Student: The target is a DUF427 domain-containing protein from Actinomycetota: MSSGHTVTIAPADAHVEVRLGDVVLADSRRALRLDETGLPPRYYVPKDDVRMDLLEPTTFHTTCPFKGQASYWSVEVAGTRHDGLAWAYETPIDGATDIAGHLSFYPDRAEVRVDGDAI

The starting minibinder is: SKRERLKEIAEKIKNSNDPEEIKRYAKEFVRLAKEFGYMGPDSVFDRALGLPKKEAAAFFKKNRDVFKLHAEFVLEKLQ

In silico complex, binder last:
Amino acid sequence: MSSGHTVTIAPADAHVEVRLGDVVLADSRRALRLDETGLPPRYYVPKDDVRMDLLEPTTFHTTCPFKGQASYWSVEVAGTRHDGLAWAYETPIDGATDIAGHLSFYPDRAEVRVDGDAI
Amino acid sequence: SKRERLKEIAEKIKNSNDPEEIKRYAKEFVRLAKEFGYMGPDSVFDRALGLPKKEAAAFFKKNRDVFKLHAEFVLEKLQ
Repeated sequence: MSSGHTVTIAPADAHVEVRLGDVVLADSRRALRLDETGLPPRYYVPKDDVRMDLLEPTTFHTTCPFKGQASYWSVEVAGTRHDGLAWAYETPIDGATDIAGHLSFYPDRAEVRVDGDAI
Repeated sequence: SKRERLKEIAEKIKNSNDPEEIKRYAKEFVRLAKEFGYMGPDSVFDRALGLPKKEAAAFFKKNRDVFKLHAEFVLEKLQ
């Protein structure tokens, strides 16, 4: 998977917090930073640091040619439903295996802060 | 049909060396590919469509090979 496209994954070495209004959905210092050709950095938070009890799994799946099949979660906060705002690659393909067991969030659908800076 | 249209667009993107041609088809490609589940949560197509016109043109040119790889993937899935 290679010429012209790369995925690199490393510890973010940062505090990552994900919020919807007053609700904290994720709070971690163990997130991974994923860098991919043409894309801004994305942060993948281990499930143990995510409020999985608030998240509703969906049956919706997509497939990325570079990372594999993504699964999605929704949440309802203060009567508002946020469909598919978080995703994970549960069985990532070669080159992305380290993000198994981690979730990422759309930064335009939830407030994602890295060391206090919204991304 | 939507399947046939997506296949047609993916072929055009796959075979193009022209960033303007890729840009021309990008919006419809994204819509159809997402509908079939062949575009993940975070893609160069989504990024490109969110950029100002001048920056988008440079982005399509710089990342042409990534757009092509994605189109090839979609064609494989549609077989």

Tutor: Every structure and outcome here is a computed prediction, not a laboratory measurement.

Student: Binder V66, in helix 4, rests against target H5, T37 and F66. Before I order V66N, does it hurt binding?

Tutor: Yes, predicted binding suffers badly, and the binder has no reliable placement. Polar asparagine probably suits this partly aromatic patch less than valine does.

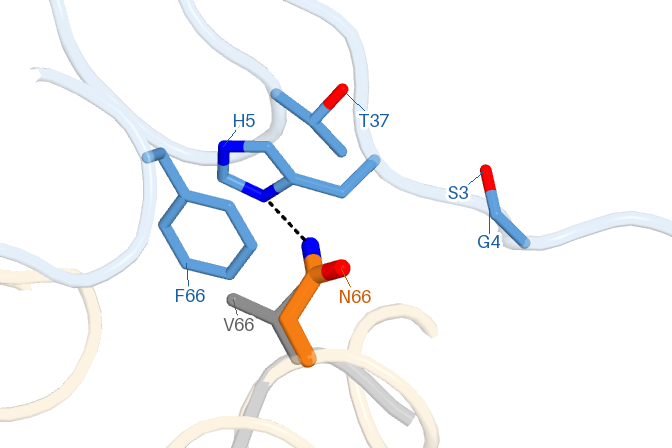
V66N with target S3, H5, T37 and F66, showing the old side chain in gray, the new in orange and target residues in blue. Dashes in these pictures mark polar contacts in a single prediction; the text goes by what most predictions agree on, which may be fewer bonds.

Student: In the same helix, F73 touches target T63 and P65. Does F73E improve or worsen binding?

Tutor: It greatly worsens predicted binding, leaving the docking uncertain. A carboxylate is likely a poor cover for the target's nonpolar proline ring.

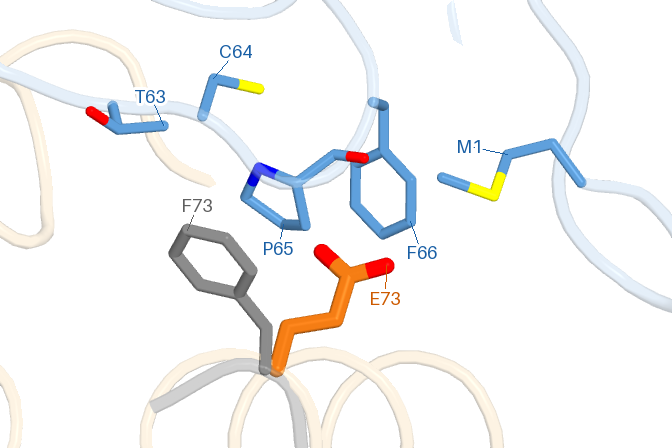
F73E, overlaid on the earlier design's pose, with target T63, C64 and P65.

Student: Binder loop residue P41 nestles among target A70, Y72, W87, Y89 and Y106, its backbone hydrogen-bonding to Y106. What does P41H do to affinity?

Tutor: Predicted affinity drops sharply, and no convincing complex emerges. This aromatic pocket seems to suit proline's compact ring, which may also hold the loop in shape.

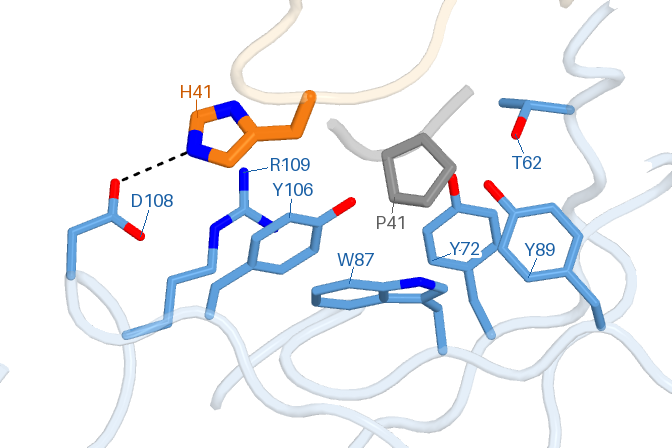
P41H with target Y72, W87, Y89 and Y106.

Student: Nearby in the loop, S43 only grazes target L39. How is binding affected by S43K?

Tutor: Very negatively, in the prediction, with no dependable docking. Serine's faint contact doesn't explain that, though the loop may need a small residue here.

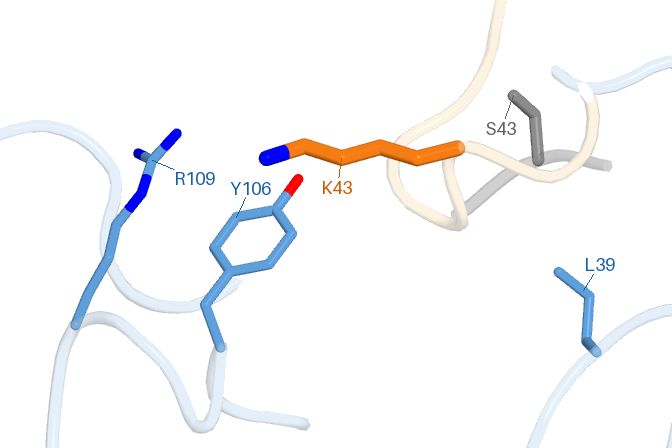
S43K with target L39, Y106 and R109.

Student: Next is P19K/D42K/R47F/H70M. Binder P19, in helix 2, has no steady contact, while loop residue D42 forms a salt bridge with target R42. R47, in helix 3, brushes target G38, L39 and P40, and H70, in helix 4, touches target P65. Does this candidate match, exceed or fall short of the starting design?

Tutor: Its predicted binding falls short. Binder K19 remains uninvolved and F47 covers target L39 and P40, but M70 only skims target F66, and binder V44 loses target G38. Binder K42 reaches target W87 and Y106 while putting a positive charge beside target R42. Repulsion is a plausible cause, though no substitution is isolated.

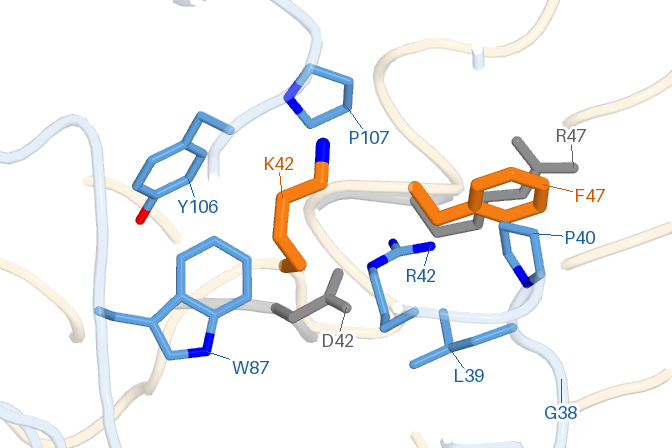
D42K and R47F with target L39, P40, R42, W87 and Y106.

Student: Back at binder H70, against target P65, would H70Y alone hurt binding?

Tutor: No, it is predicted to help, and this becomes the best design so far. Tyrosine contacts both target P65 and F66, so its larger ring probably covers that nonpolar surface better.

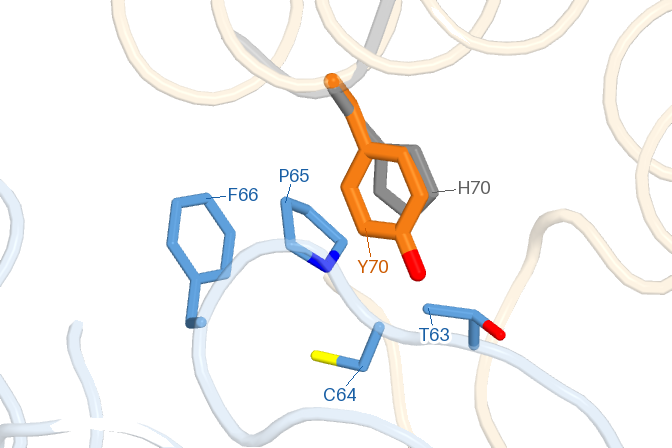
H70Y with target T63, C64, P65 and F66.

Student: Beside that tyrosine, binder L69 touches target F66. Is L69Y/Y70W better or worse?

Tutor: Modelled binding is worse. Binder Y69 meets target S3, P65 and F66, and W70 meets target C64, P65 and F66. Meanwhile, binder D42 shifts its packing from target R42 to L39. Two bulkier rings may nudge the binder out of position, though either could be responsible.

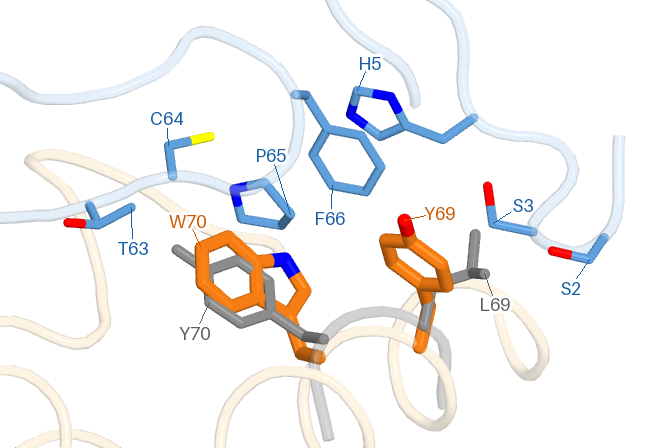
L69Y/Y70W with target S3, C64, P65 and F66.

Student: In helix 4, N63 lightly touches target T37 and G38, and L69 again lies against target F66. How does N63Y/L69E change affinity?

Tutor: Predicted affinity increases, so both are carried forward. Binder Y63 settles onto target T37 and G38. E69 keeps the contact with target F66 and hydrogen-bonds to target S3, including its backbone, while binder F73 gains target C64. The added packing or the hydrogen bonds could explain the gain.

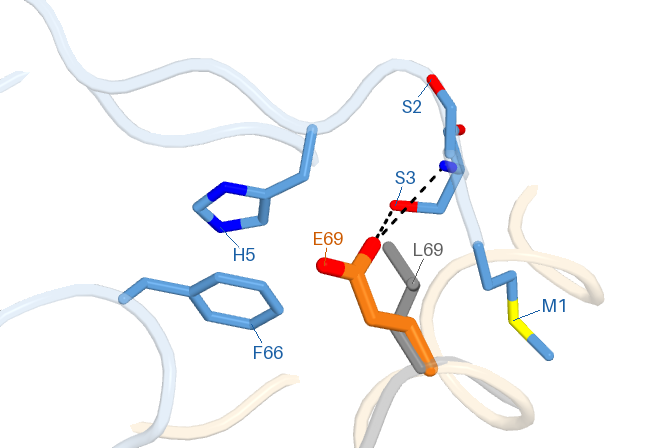
L69E with target S3, H5 and F66.

Student: Binder S43 skims target L39, and F73 now covers target T63, C64 and P65. How does binding respond to S43F/F73T?

Tutor: It is predicted to weaken greatly, with no trustworthy arrangement of the pair. Crowding in the loop, lost nonpolar cover on the helix, or both may be responsible.

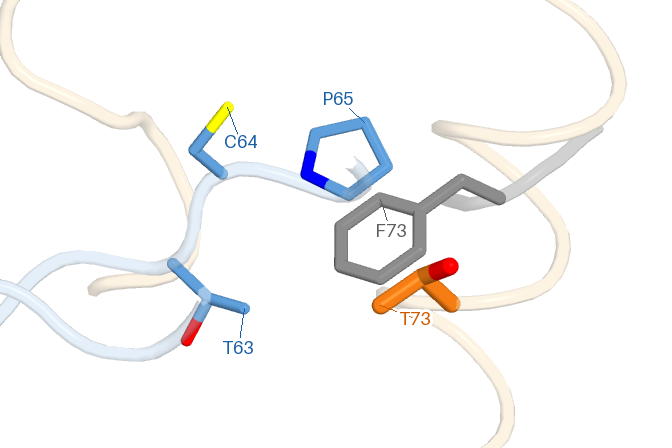
F73T with target T63, C64 and P65.

Student: D65, in helix 4, sits against target S3. How does D65E compare with the best design so far?

Tutor: It retains about the same predicted binding, so D65 stays. Glutamate keeps both the charge and the contact, and its extra length apparently adds little.

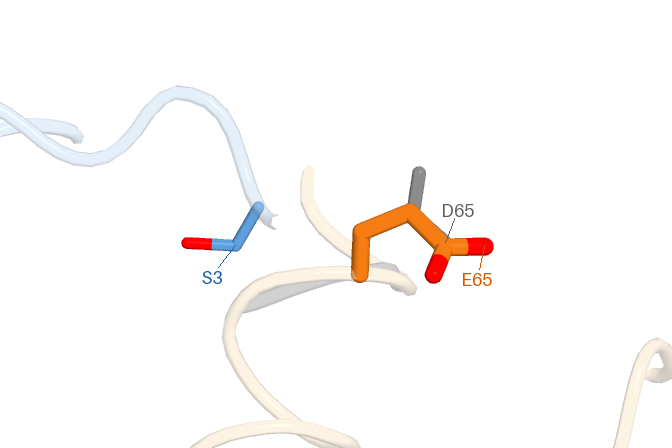
D65E with target S3.

Student: K68, also in helix 4, makes no lasting target contact. Would ordering K68F cost me any binding?

Tutor: Yes, a great deal, according to the prediction. Phenylalanine finds no steady partner either, and binder R47 loses its packing against target L39. Those contacts don't account for so large a loss.

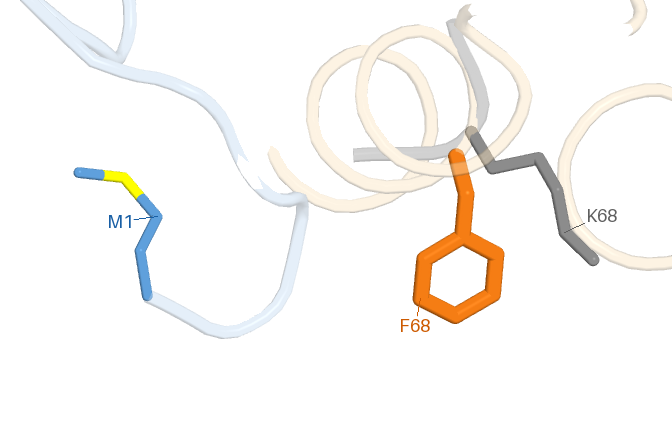
K68F with target M1.

Student: Binder D42 pairs with target R42, and F73 lies over target T63, C64 and P65. Does D42Q/F73S strengthen or weaken binding?

Tutor: It severely weakens computed binding, and the binder cannot be placed with confidence. Glutamine cannot form the salt bridge and serine offers little nonpolar surface, so either may contribute.

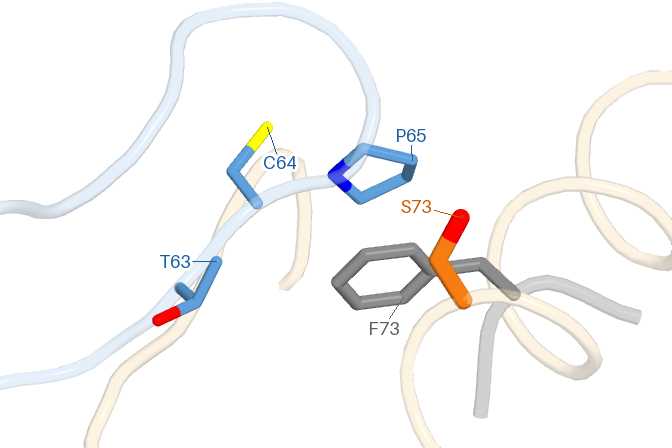
F73S, overlaid on the earlier design's pose, with target T63, C64 and P65.

Student: Binder loop residue G37 shares a backbone hydrogen bond with target T63. In helix 3, V44 grazes target T37 and L39, and R47 leans on target L39. E76, in helix 4, has no steady contact. What is the effect of G37K/V44I/R47E/E76K on affinity?

Tutor: Expected affinity rises, and all four are kept. Binder K37 preserves the backbone bond and lies against target F60 and T62, while E47 contacts target L39 and P40. Binder I44 touches only lightly, K76 has no steady partner, and P41 loses its hydrogen bond to target Y106. Lysine's long hydrocarbon stem may add useful packing, but no single substitution can take the credit.

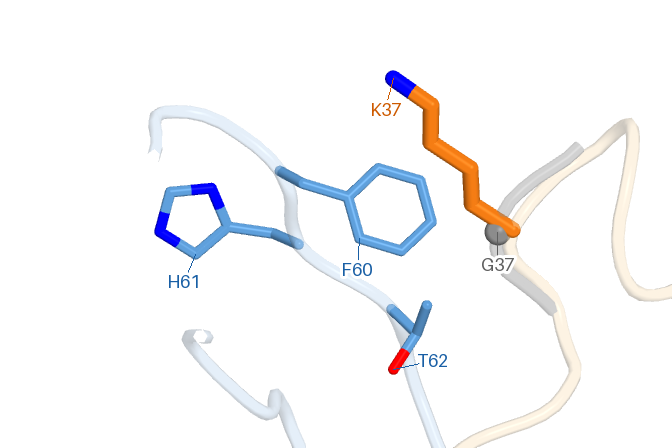
G37K with target F60, H61 and T62.

Student: Binder F73 still spans target T63, C64 and P65. How is binding affected by F73V?

Tutor: Hardly at all, in the prediction, and F73 stays. Valine keeps only target P65, but binder K77 picks up target T63. Perhaps nonpolar character matters more than an aromatic ring here, although the polar replacements were made in earlier designs.

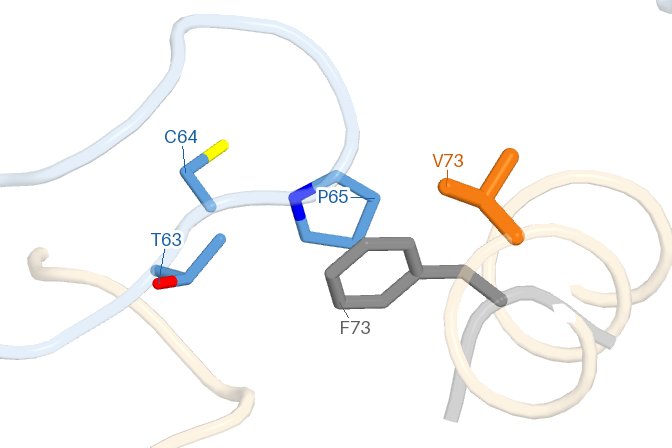
F73V with target T63, C64 and P65.

Student: Binder E69 hydrogen-bonds to target S3 and touches target F66. Does the reversal E69L retain, exceed or fall short of the current binding?

Tutor: It roughly retains predicted binding, so E69 remains. Leucine contacts both residues without the hydrogen bond, which therefore seems dispensable. That hints that N63Y mattered more in the earlier pair, though the design has changed since.

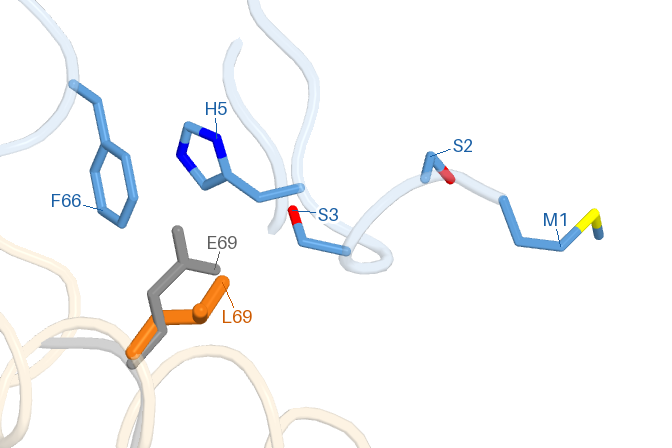
E69L with target S3, H5 and F66.

Student: Binder P41 occupies the target's aromatic pocket, and F59, in helix 4, rests on target G38. Before P41W/F59T goes on my order sheet, does it harm binding?

Tutor: Yes, modelled binding suffers heavily, with no credible docking. Tryptophan may overfill the pocket, and threonine may be too short to reach target G38, but their effects can't be separated.

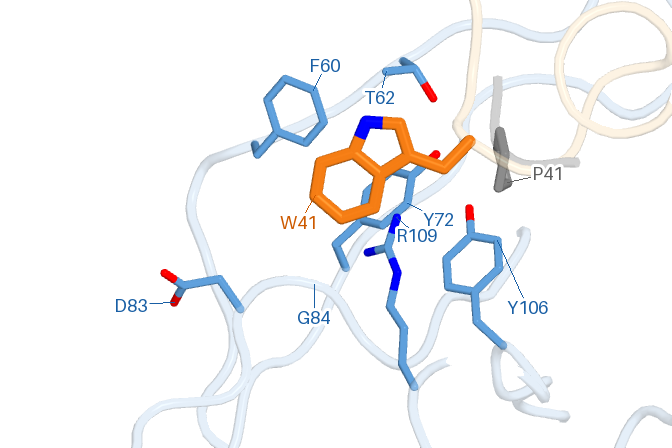
P41W with target F60, T62, Y72 and Y106.

Student: Returning to binder S43, just brushing target L39, does S43M improve or worsen things?

Tutor: It makes predicted binding far worse. Methionine reaches target C64, binder V66 gains target S3, and binder E47 loses target P40. Every larger residue tried here accompanies a large loss, suggesting that bulk disturbs how the loop sits.

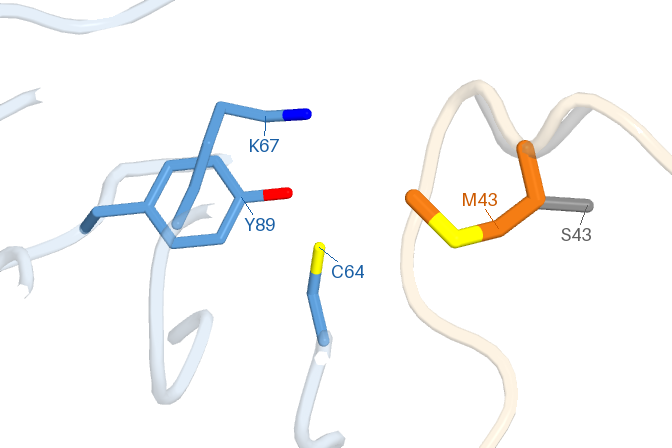
S43M with target C64, K67 and Y89.

Student: And with binder P41 among target A70, Y72, W87, Y89 and Y106, what does P41M do to affinity?

Tutor: Computed affinity falls steeply, and the placement becomes unreliable. Methionine is nonpolar too, so proline's shape and rigidity probably matter.

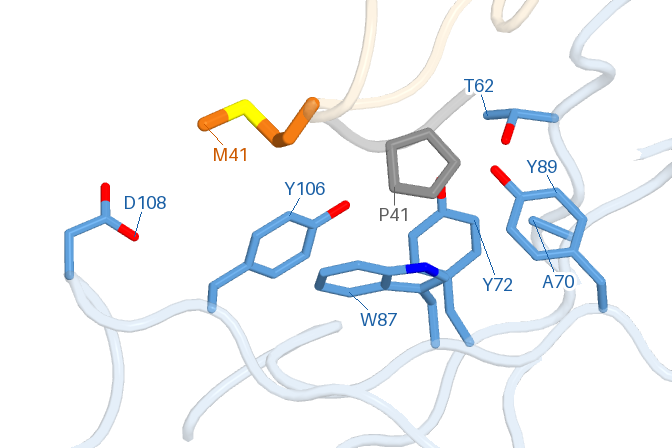
P41M with target A70, Y72, W87, Y89 and Y106.

Student: Which design is best overall?

Tutor: The one carrying G37K/V44I/R47E/N63Y/L69E/H70Y/E76K. It has a confidently modelled interface and is predicted to bind far better than the start: SKRERLKEIAEKIKNSNDPEEIKRYAKEFVRLAKEFKYMGPDSIFDEALGLPKKEAAAFFKKYRDVFKEYAEFVLKKLQ

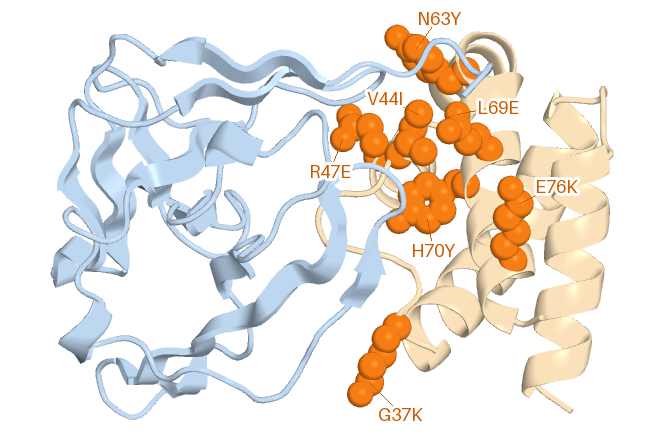
The final complex, with the target pale blue, the binder pale orange and side chains that differ from the start as orange spheres.

Student: So what does this target want from a binder?

Tutor: In the binder's loop, the predictions favor proline at 41 for the aromatic pocket and a small serine at 43. With less direct support, they also favor an acid at 42 facing target R42, and a residue at 37 that keeps the backbone bond to target T63 while reaching target F60 and T62.

Along helix 4, they favor nonpolar cover for target P65 and F66: valine at 66, tyrosine at 70, and phenylalanine or valine at 73. Tyrosine at 63 probably helps against target T37 and G38. Binder position 65 accepts either acid, and 69 takes glutamate or leucine.

They argue against replacing binder P41, enlarging S43, putting polar side chains at 66 or 73, or enlarging 69 and 70 together. A positive charge at 42 is suspect, and phenylalanine at 68 is disfavored even though it makes no steady contact with the target.